Changing a minibinder against Cmr5

The target is the CRISPR type III-B/RAMP module-associated protein Cmr5 from the Asgard group.

Target sequence: MKILNFDEILKDYKGLTEIFKDKKLAQFGDNFINFIYSLAKSLVLKSPEGWKVSANVLAQALRESDLRKYAPKRASSHDIGDFAEALTAYTWLSKKITLEEATEILSKNLEGGIFADIKKEERTAIIAFTELFRKIKEKLDLK

Starting binder sequence: MRESFEERLFRFLEAFLRKILRQLRRGERISKRDQSFLQQIRFNFGFLLEDGEISPERMRKLKALARKIRRFQ

Computed backbone of the complex, before any changes:
């Protein structure tokens, strides 16, 4: 099924505020982020397993990529995580980043990472998603 | 020759779905992580096909595995 057939998901956004507010887009983005993280990590570990990315990882990576400034000042960490999900979804659905690009950025930055410990994995994942979000910032022509 | 991204993607998705099917056939419990990843894979089938990330022939194989898995649910 073509992803563009989800017209209710990808709207005509007039700015980043509308993306921030779109919770359906964030829900789609949650699925996509976990999918590409699972794919990237499975490729690095050569083990076909499912994984999930915490809201804390996404929120911190959005801050480190200097994208936090596009969200409201009083947004919670959960809101910032949702924003990261929505931005990623938007960038992919609008064809500005490919699945291969996103997966390769994540897998490259997960190589050599420590996955035996939850806190060490979170640190590794923050680095990987920071680089993905920097690419998204570039693709969206944000300063 | 280096394996293309499509070949790598297909092999990992196929391997994952076959792992799940084996576990179900043995009566084993599927971990919460793997249940979530299965759902993510199913959700993205249409997109992967439409964008050409997976060829129609390979997608048919993945969907056949997914159908066998659904029979246990």
């Amino acid at each position: 099924m073509k992803i563009l057939n989800f017209d209710e998901i990808l709207k005509d956004y007039k700015g980043l505020t509308e993306i921030f507010k779109d919770k359906k887009l964030a829900q789609f983005g949650d699925n996509f982020i976990n999918f590409i993280y699972s794919l990237a990590k499975s490729l690095v570990l050569k083990s076909p397993e499912g994984w999930k990315v915490s809201a804390n990882v996404l929120a911190q990576a959005l801050r480190e990529s200097d994208l936090r400034k596009y969200a409201p000042k009083r947004a919670s960490s959960h809101d910032i995580g949702d924003f990261a999900e929505a931005l990623t979804a938007y960038t992919w659905l609008s064809k500005k980043i490919t699945l291969e690009e996103a997966t390769e950025i994540l897998s490259k930055n997960l190589e050599g990472g420590i996955f035996a410990d939850i806190k060490k994995e979170e640190r590794t994942a923050i680095i990987a998603f920071t680089e993905l979000f920097r690419k998204i910032k570039e693709k969206l022509d944000l300063k | 020759m280096r394996e293309s991204f499509e070949e790598r993607l297909f092999r990992f998705l196929e391997a994952f779905l076959r792992k799940i099917l084996r576990q179900l056939r043995r009566g084993e419990r599927i971990s919460k992580r793997d249940q979530s990843f299965l759902q993510q894979i199913r959700f993205n089938f249409g997109f992967l096909l439409e964008d050409g990330e997976i060829s129609p022939e390979r997608m048919r194989k993945l969907k056949a595995l997914a159908r066998k898995i659904r029979r246990f649910q």

Every structure and every effect on binding described here is a computed prediction, not a measurement.

With L9W/F47Y, affinity for the target will probably fall sharply. In the starting design, the first incumbent, the binder's L9 (helix 1) rests on target L39, and its F47 (helix 2) on target I3 and W92. Both replacements are larger and may crowd these sites, but the mutant cannot be placed reliably on the target, and neither change can be singled out.

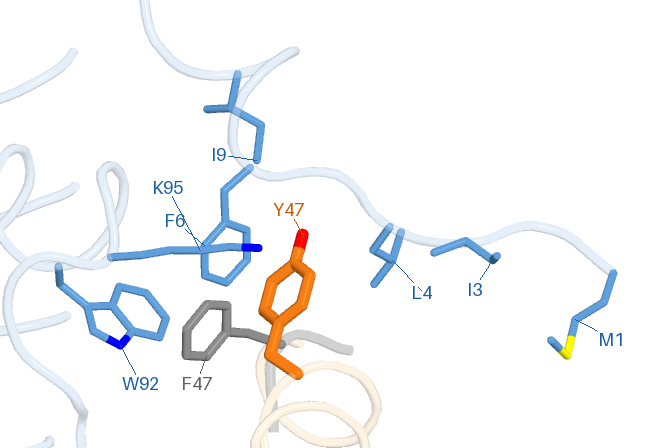
F47Y beside target I3, F6 and W92, with the old side chain in gray, the new one in orange and target residues in blue. Each close-up shows one of several predicted models, with close polar atoms joined by dashes; the description keeps to bonds found in a majority of the models.

When F16V is introduced, the modelled complex is weaker. The binder's F16, in helix 1, spans target P48 and E49, whereas valine reaches only P48. The binder's K19 also loses its hydrogen bond to the P48 backbone, and its F37 and I41 leave target F35. Despite new contacts elsewhere, a short side chain seems to support this loop less well.

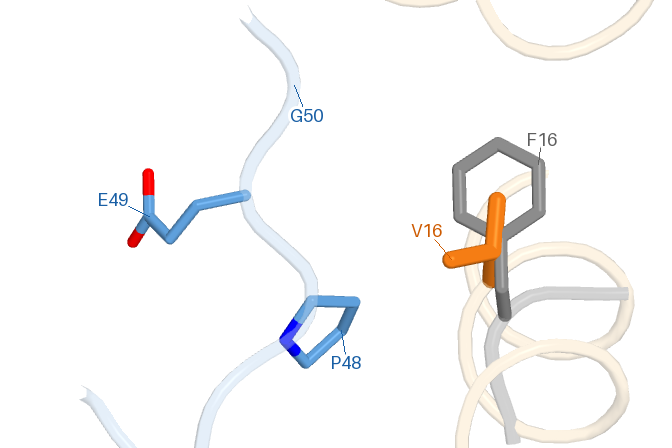
F16V with target P48, E49 and G50.

The F43M/F47L variant is predicted to lose affinity. In helix 2, the binder's F43 lies against target F28 and N31, while methionine only grazes N31. Leucine at 47 keeps target W92 and exchanges I3 for F28. Giving up two broad rings may leave this surface less well covered, though the cost cannot be divided between them.

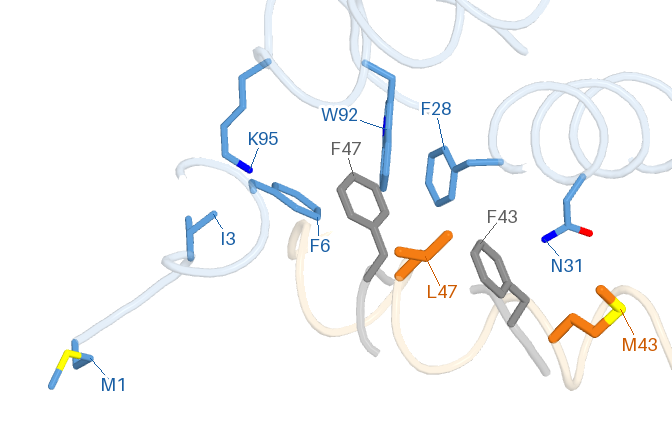
F43M/F47L with target F28, N31 and W92.

With A15Q, affinity will probably stay put. The binder's A15, in helix 1, touches target P48, and the longer, polar glutamine hardly does. That small contact appears to matter little, and the incumbent stays.

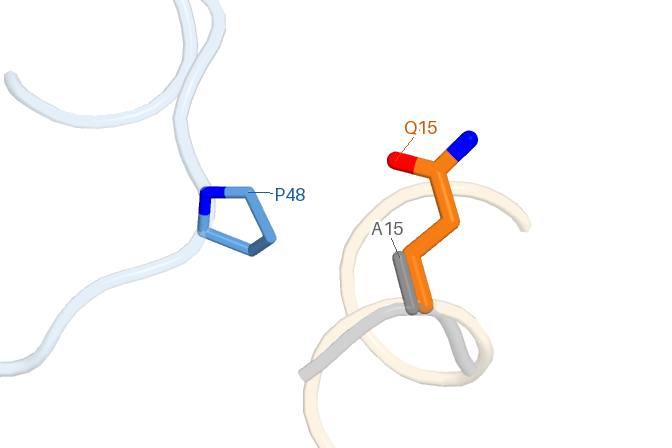
A15Q beside target P48.

When F16L/R33Y is introduced, the complex is expected to be far weaker. The binder's F16 covers target P48 and E49, and its R33, in helix 2, lies along G50 and W51 of the same loop. Removing a ring and a positive charge together may undo the hold on this loop, but there is no trustworthy arrangement from which to read new contacts.

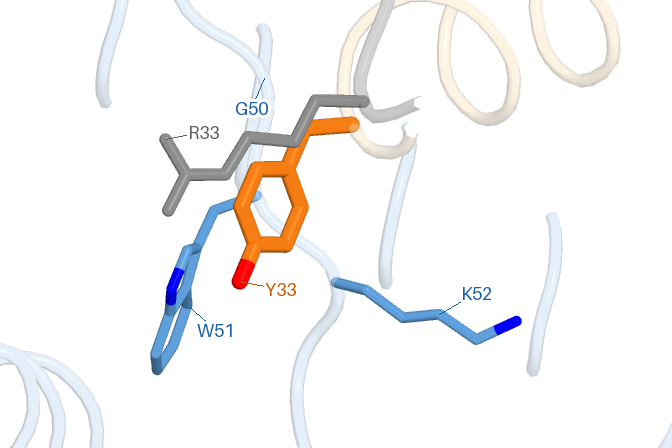
R33Y with target G50, W51 and K52.

The F5I variant suffers a large predicted loss of affinity. The binder's F5, early in helix 1, sits among target L39, L99, E100 and T103, and with isoleucine no convincing binding position emerges. Isoleucine is also hydrophobic, so the size and flat shape of the ring probably matter.

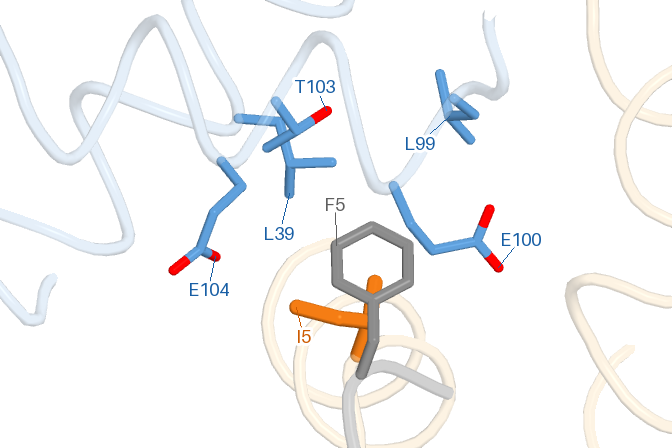
F5I among target L39, L99, E100 and T103.

With F16Y/K19L, affinity will probably decrease. Tyrosine at binder position 16 keeps target P48 but loses E49, as does the binder's F37. Leucine at 19 cannot make lysine's hydrogen bond to the P48 backbone and finds no lasting contact. Either change could account for the looser hold on the loop.

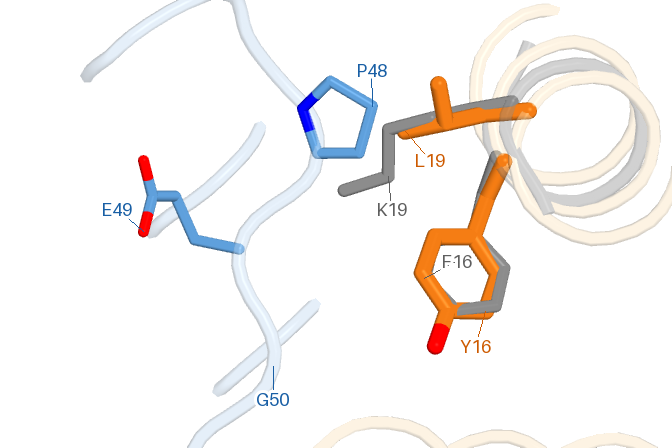
F16Y/K19L with target P48, E49 and G50.

When N44L is introduced, the modelled complex is much tighter. The binder's N44, in helix 2, hydrogen-bonds to target N31 and touches F35. Leucine gives up that bond and settles against both F28 and F35, while the binder's F47 gains target L93 and its D51 gains W92. Burying a polar amide among aromatic rings is costly, so a nonpolar side chain probably suits this spot better. This mutant becomes the incumbent.

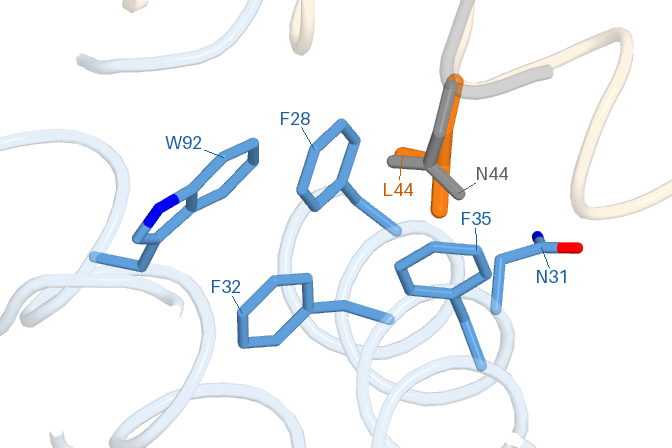
N44L with target F28, N31 and F35.

The Q40D variant is predicted to keep its affinity. In helix 2, the binder's Q40 leans on target N31, and aspartate hydrogen-bonds to it instead. The binder's S36 also gains a hydrogen bond to target K52. These bonds may merely replace bonds to water, and the change is not kept.

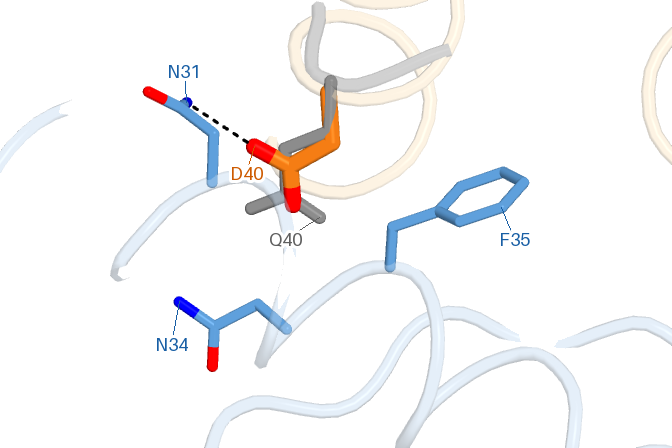
Q40D with target N31, N34 and F35.

With L9M, affinity will probably be unchanged. The binder's L9 touches target L39, and the flexible methionine reaches L99 as well. The site seems to accept either medium-sized nonpolar side chain, but the added contact brings no clear benefit, so leucine stays.

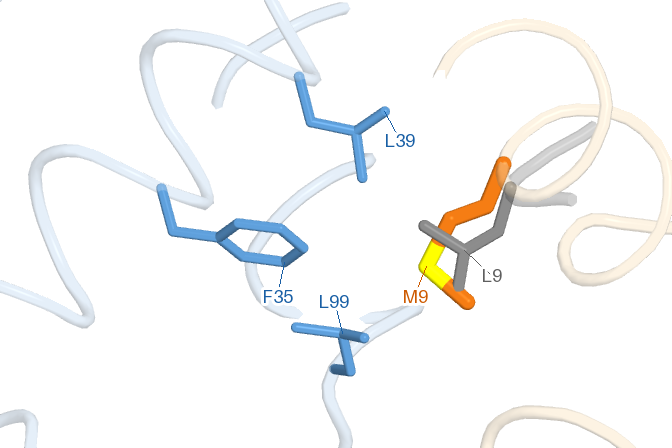
L9M with target F35, L39 and L99.

When F47Y is introduced alone, the modelled complex is about as tight as before. In the incumbent, the binder's F47 is surrounded by target L4, N5, F6, I9, F28, W92 and L93, and tyrosine keeps all but N5. The hydroxyl is tolerated but not adopted. This casts suspicion on L9W in the first mutant, although that binder lacked N44L.

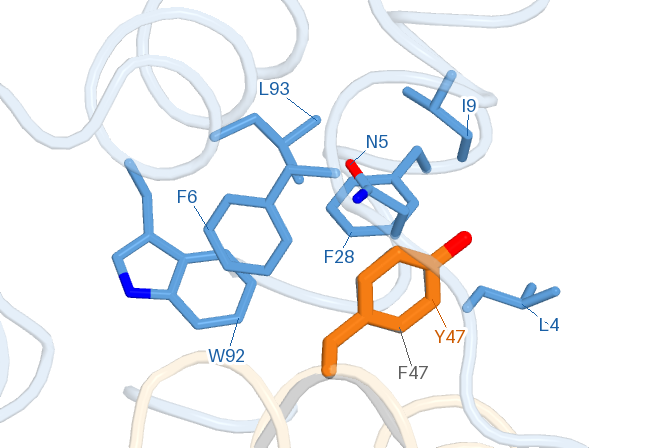
F47Y among target F6, I9, F28, W92 and L93.

The F5R/R33W variant is expected to lose much of its affinity. The binder's F5 rests on target L99, E100 and T103, and its R33 on W51, but the mutant has no dependable placement. Losing the ring at position 5 would fit the F5I result, though R33W may also contribute.

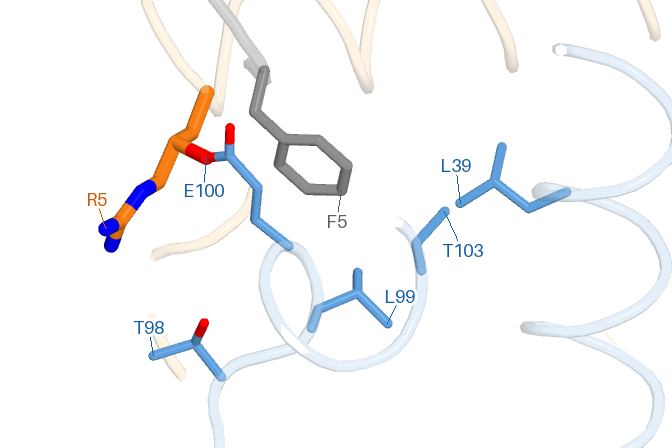
F5R with target L99, E100 and T103.

With L44F/L48S, affinity will probably drop steeply. Phenylalanine at binder position 44 keeps target F28 and F35 and adds N31, F32 and W92. Further along helix 2, serine loses the contact that the binder's L48 makes with F35. The ring may crowd the site, or the small polar serine may leave a gap; either way, touching more residues does not ensure a better design.

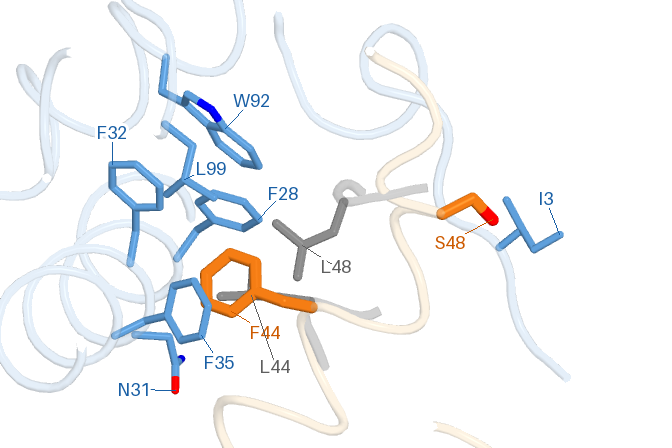
L44F/L48S with target F28, F32, F35 and W92.

When R8H/F12Y is introduced, the complex is predicted to be much weaker. In helix 1, the binder's R8 just brushes target E104, whereas histidine meets L39, S42 and L43 and hydrogen-bonds to S42. Tyrosine retains the contacts of the binder's F12 with target L39, S42 and P48, adding S38 and a hydrogen bond to the E49 backbone. The binder's I41 leaves target F35, but the contacts, mostly gains, do not explain so large a loss.

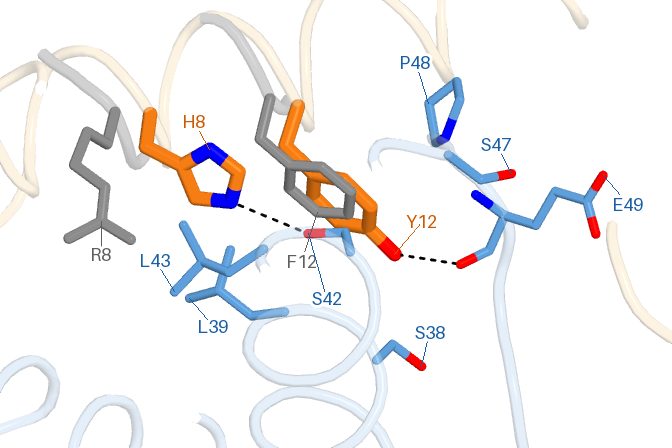
R8H/F12Y with target L39, S42, P48 and E49.

The F43L/D51V variant gains predicted affinity. Leucine at binder position 43 keeps target N31 and releases F28. Valine at 51, late in helix 2, keeps target F6 and W92 but gives up aspartate's salt bridge to K95. Elsewhere, the binder's R33 gains a salt bridge to target E49 and a hydrogen bond to the G50 backbone. A nonpolar group may suit the neighbouring rings better than a charge, though neither change is tested alone. Both enter the incumbent.

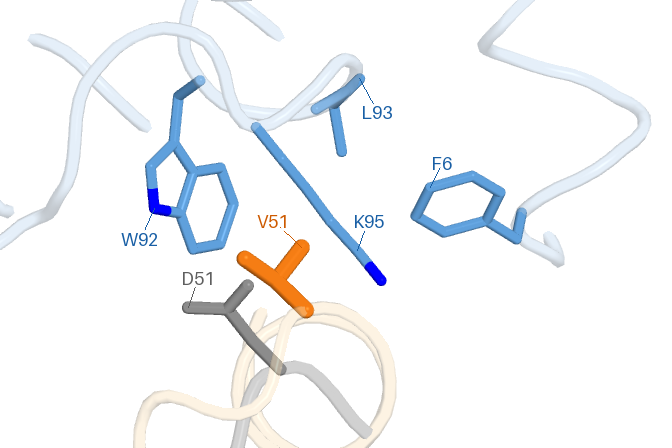
D51V with target F6, W92 and K95.

With Q40D/G52E, affinity will probably hold steady. The binder's Q40 touches target N31 and N34, while aspartate touches only N31 and hydrogen-bonds to it. In the loop after helix 2, the binder's G52 has no persistent partner, and glutamate there hydrogen-bonds to target W92 and the L99 backbone. The binder's E53 loses those same bonds, so one glutamate apparently just replaces another. The incumbent stands.

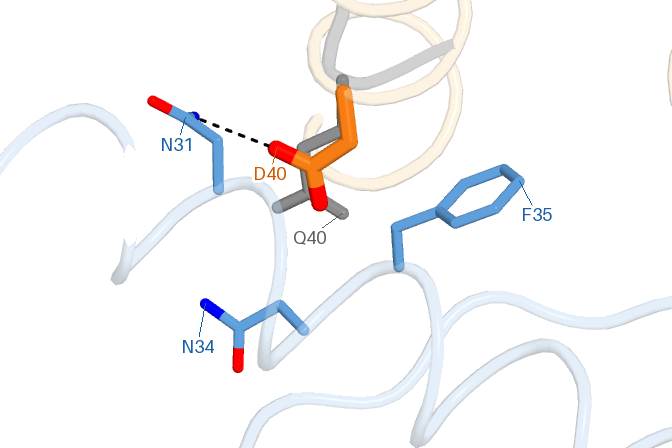
Q40D beside target N31, N34 and F35.

The best design overall carries F43L/N44L/D51V and is predicted to bind far better than the start, with a confidently modelled interface.

Final binder sequence: MRESFEERLFRFLEAFLRKILRQLRRGERISKRDQSFLQQIRLLFGFLLEVGEISPERMRKLKALARKIRRFQ

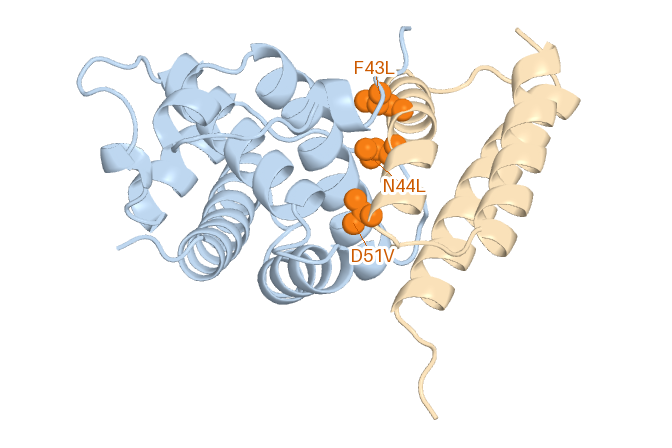
The whole final complex, with the target in pale blue, the binder in pale orange and the side chains that differ from the start as orange spheres.

The predictions favor a binder whose helix 2 lays nonpolar side chains across the target's aromatic surface of F6, F28, F32, F35 and W92. Leucine at binder position 44 is the clearest gain, supported by I41, L48 and a phenylalanine or tyrosine at 47. Leucine at 43 and valine at 51 are favored as a pair, even at the price of a salt bridge. In helix 1, the predictions favor phenylalanine at 5, against target L99, E100 and T103, and leucine or methionine at 9. The target's P48 to W51 loop is best met by keeping the binder's F12, F16, K19, R33 and F37, though among these only F16 is tested alone. Binder positions 15 and 40 accept the polar replacements tried.

The predictions argue against replacing the rings at binder positions 5 and 16 with smaller branched side chains and, less certainly because they come in pairs, against tryptophan at 9, aromatics at 33, and the L44F/L48S and R8H/F12Y combinations. Extra hydrogen bonds alone bring no predicted gain here; a well-fitting nonpolar side chain among the target's rings does.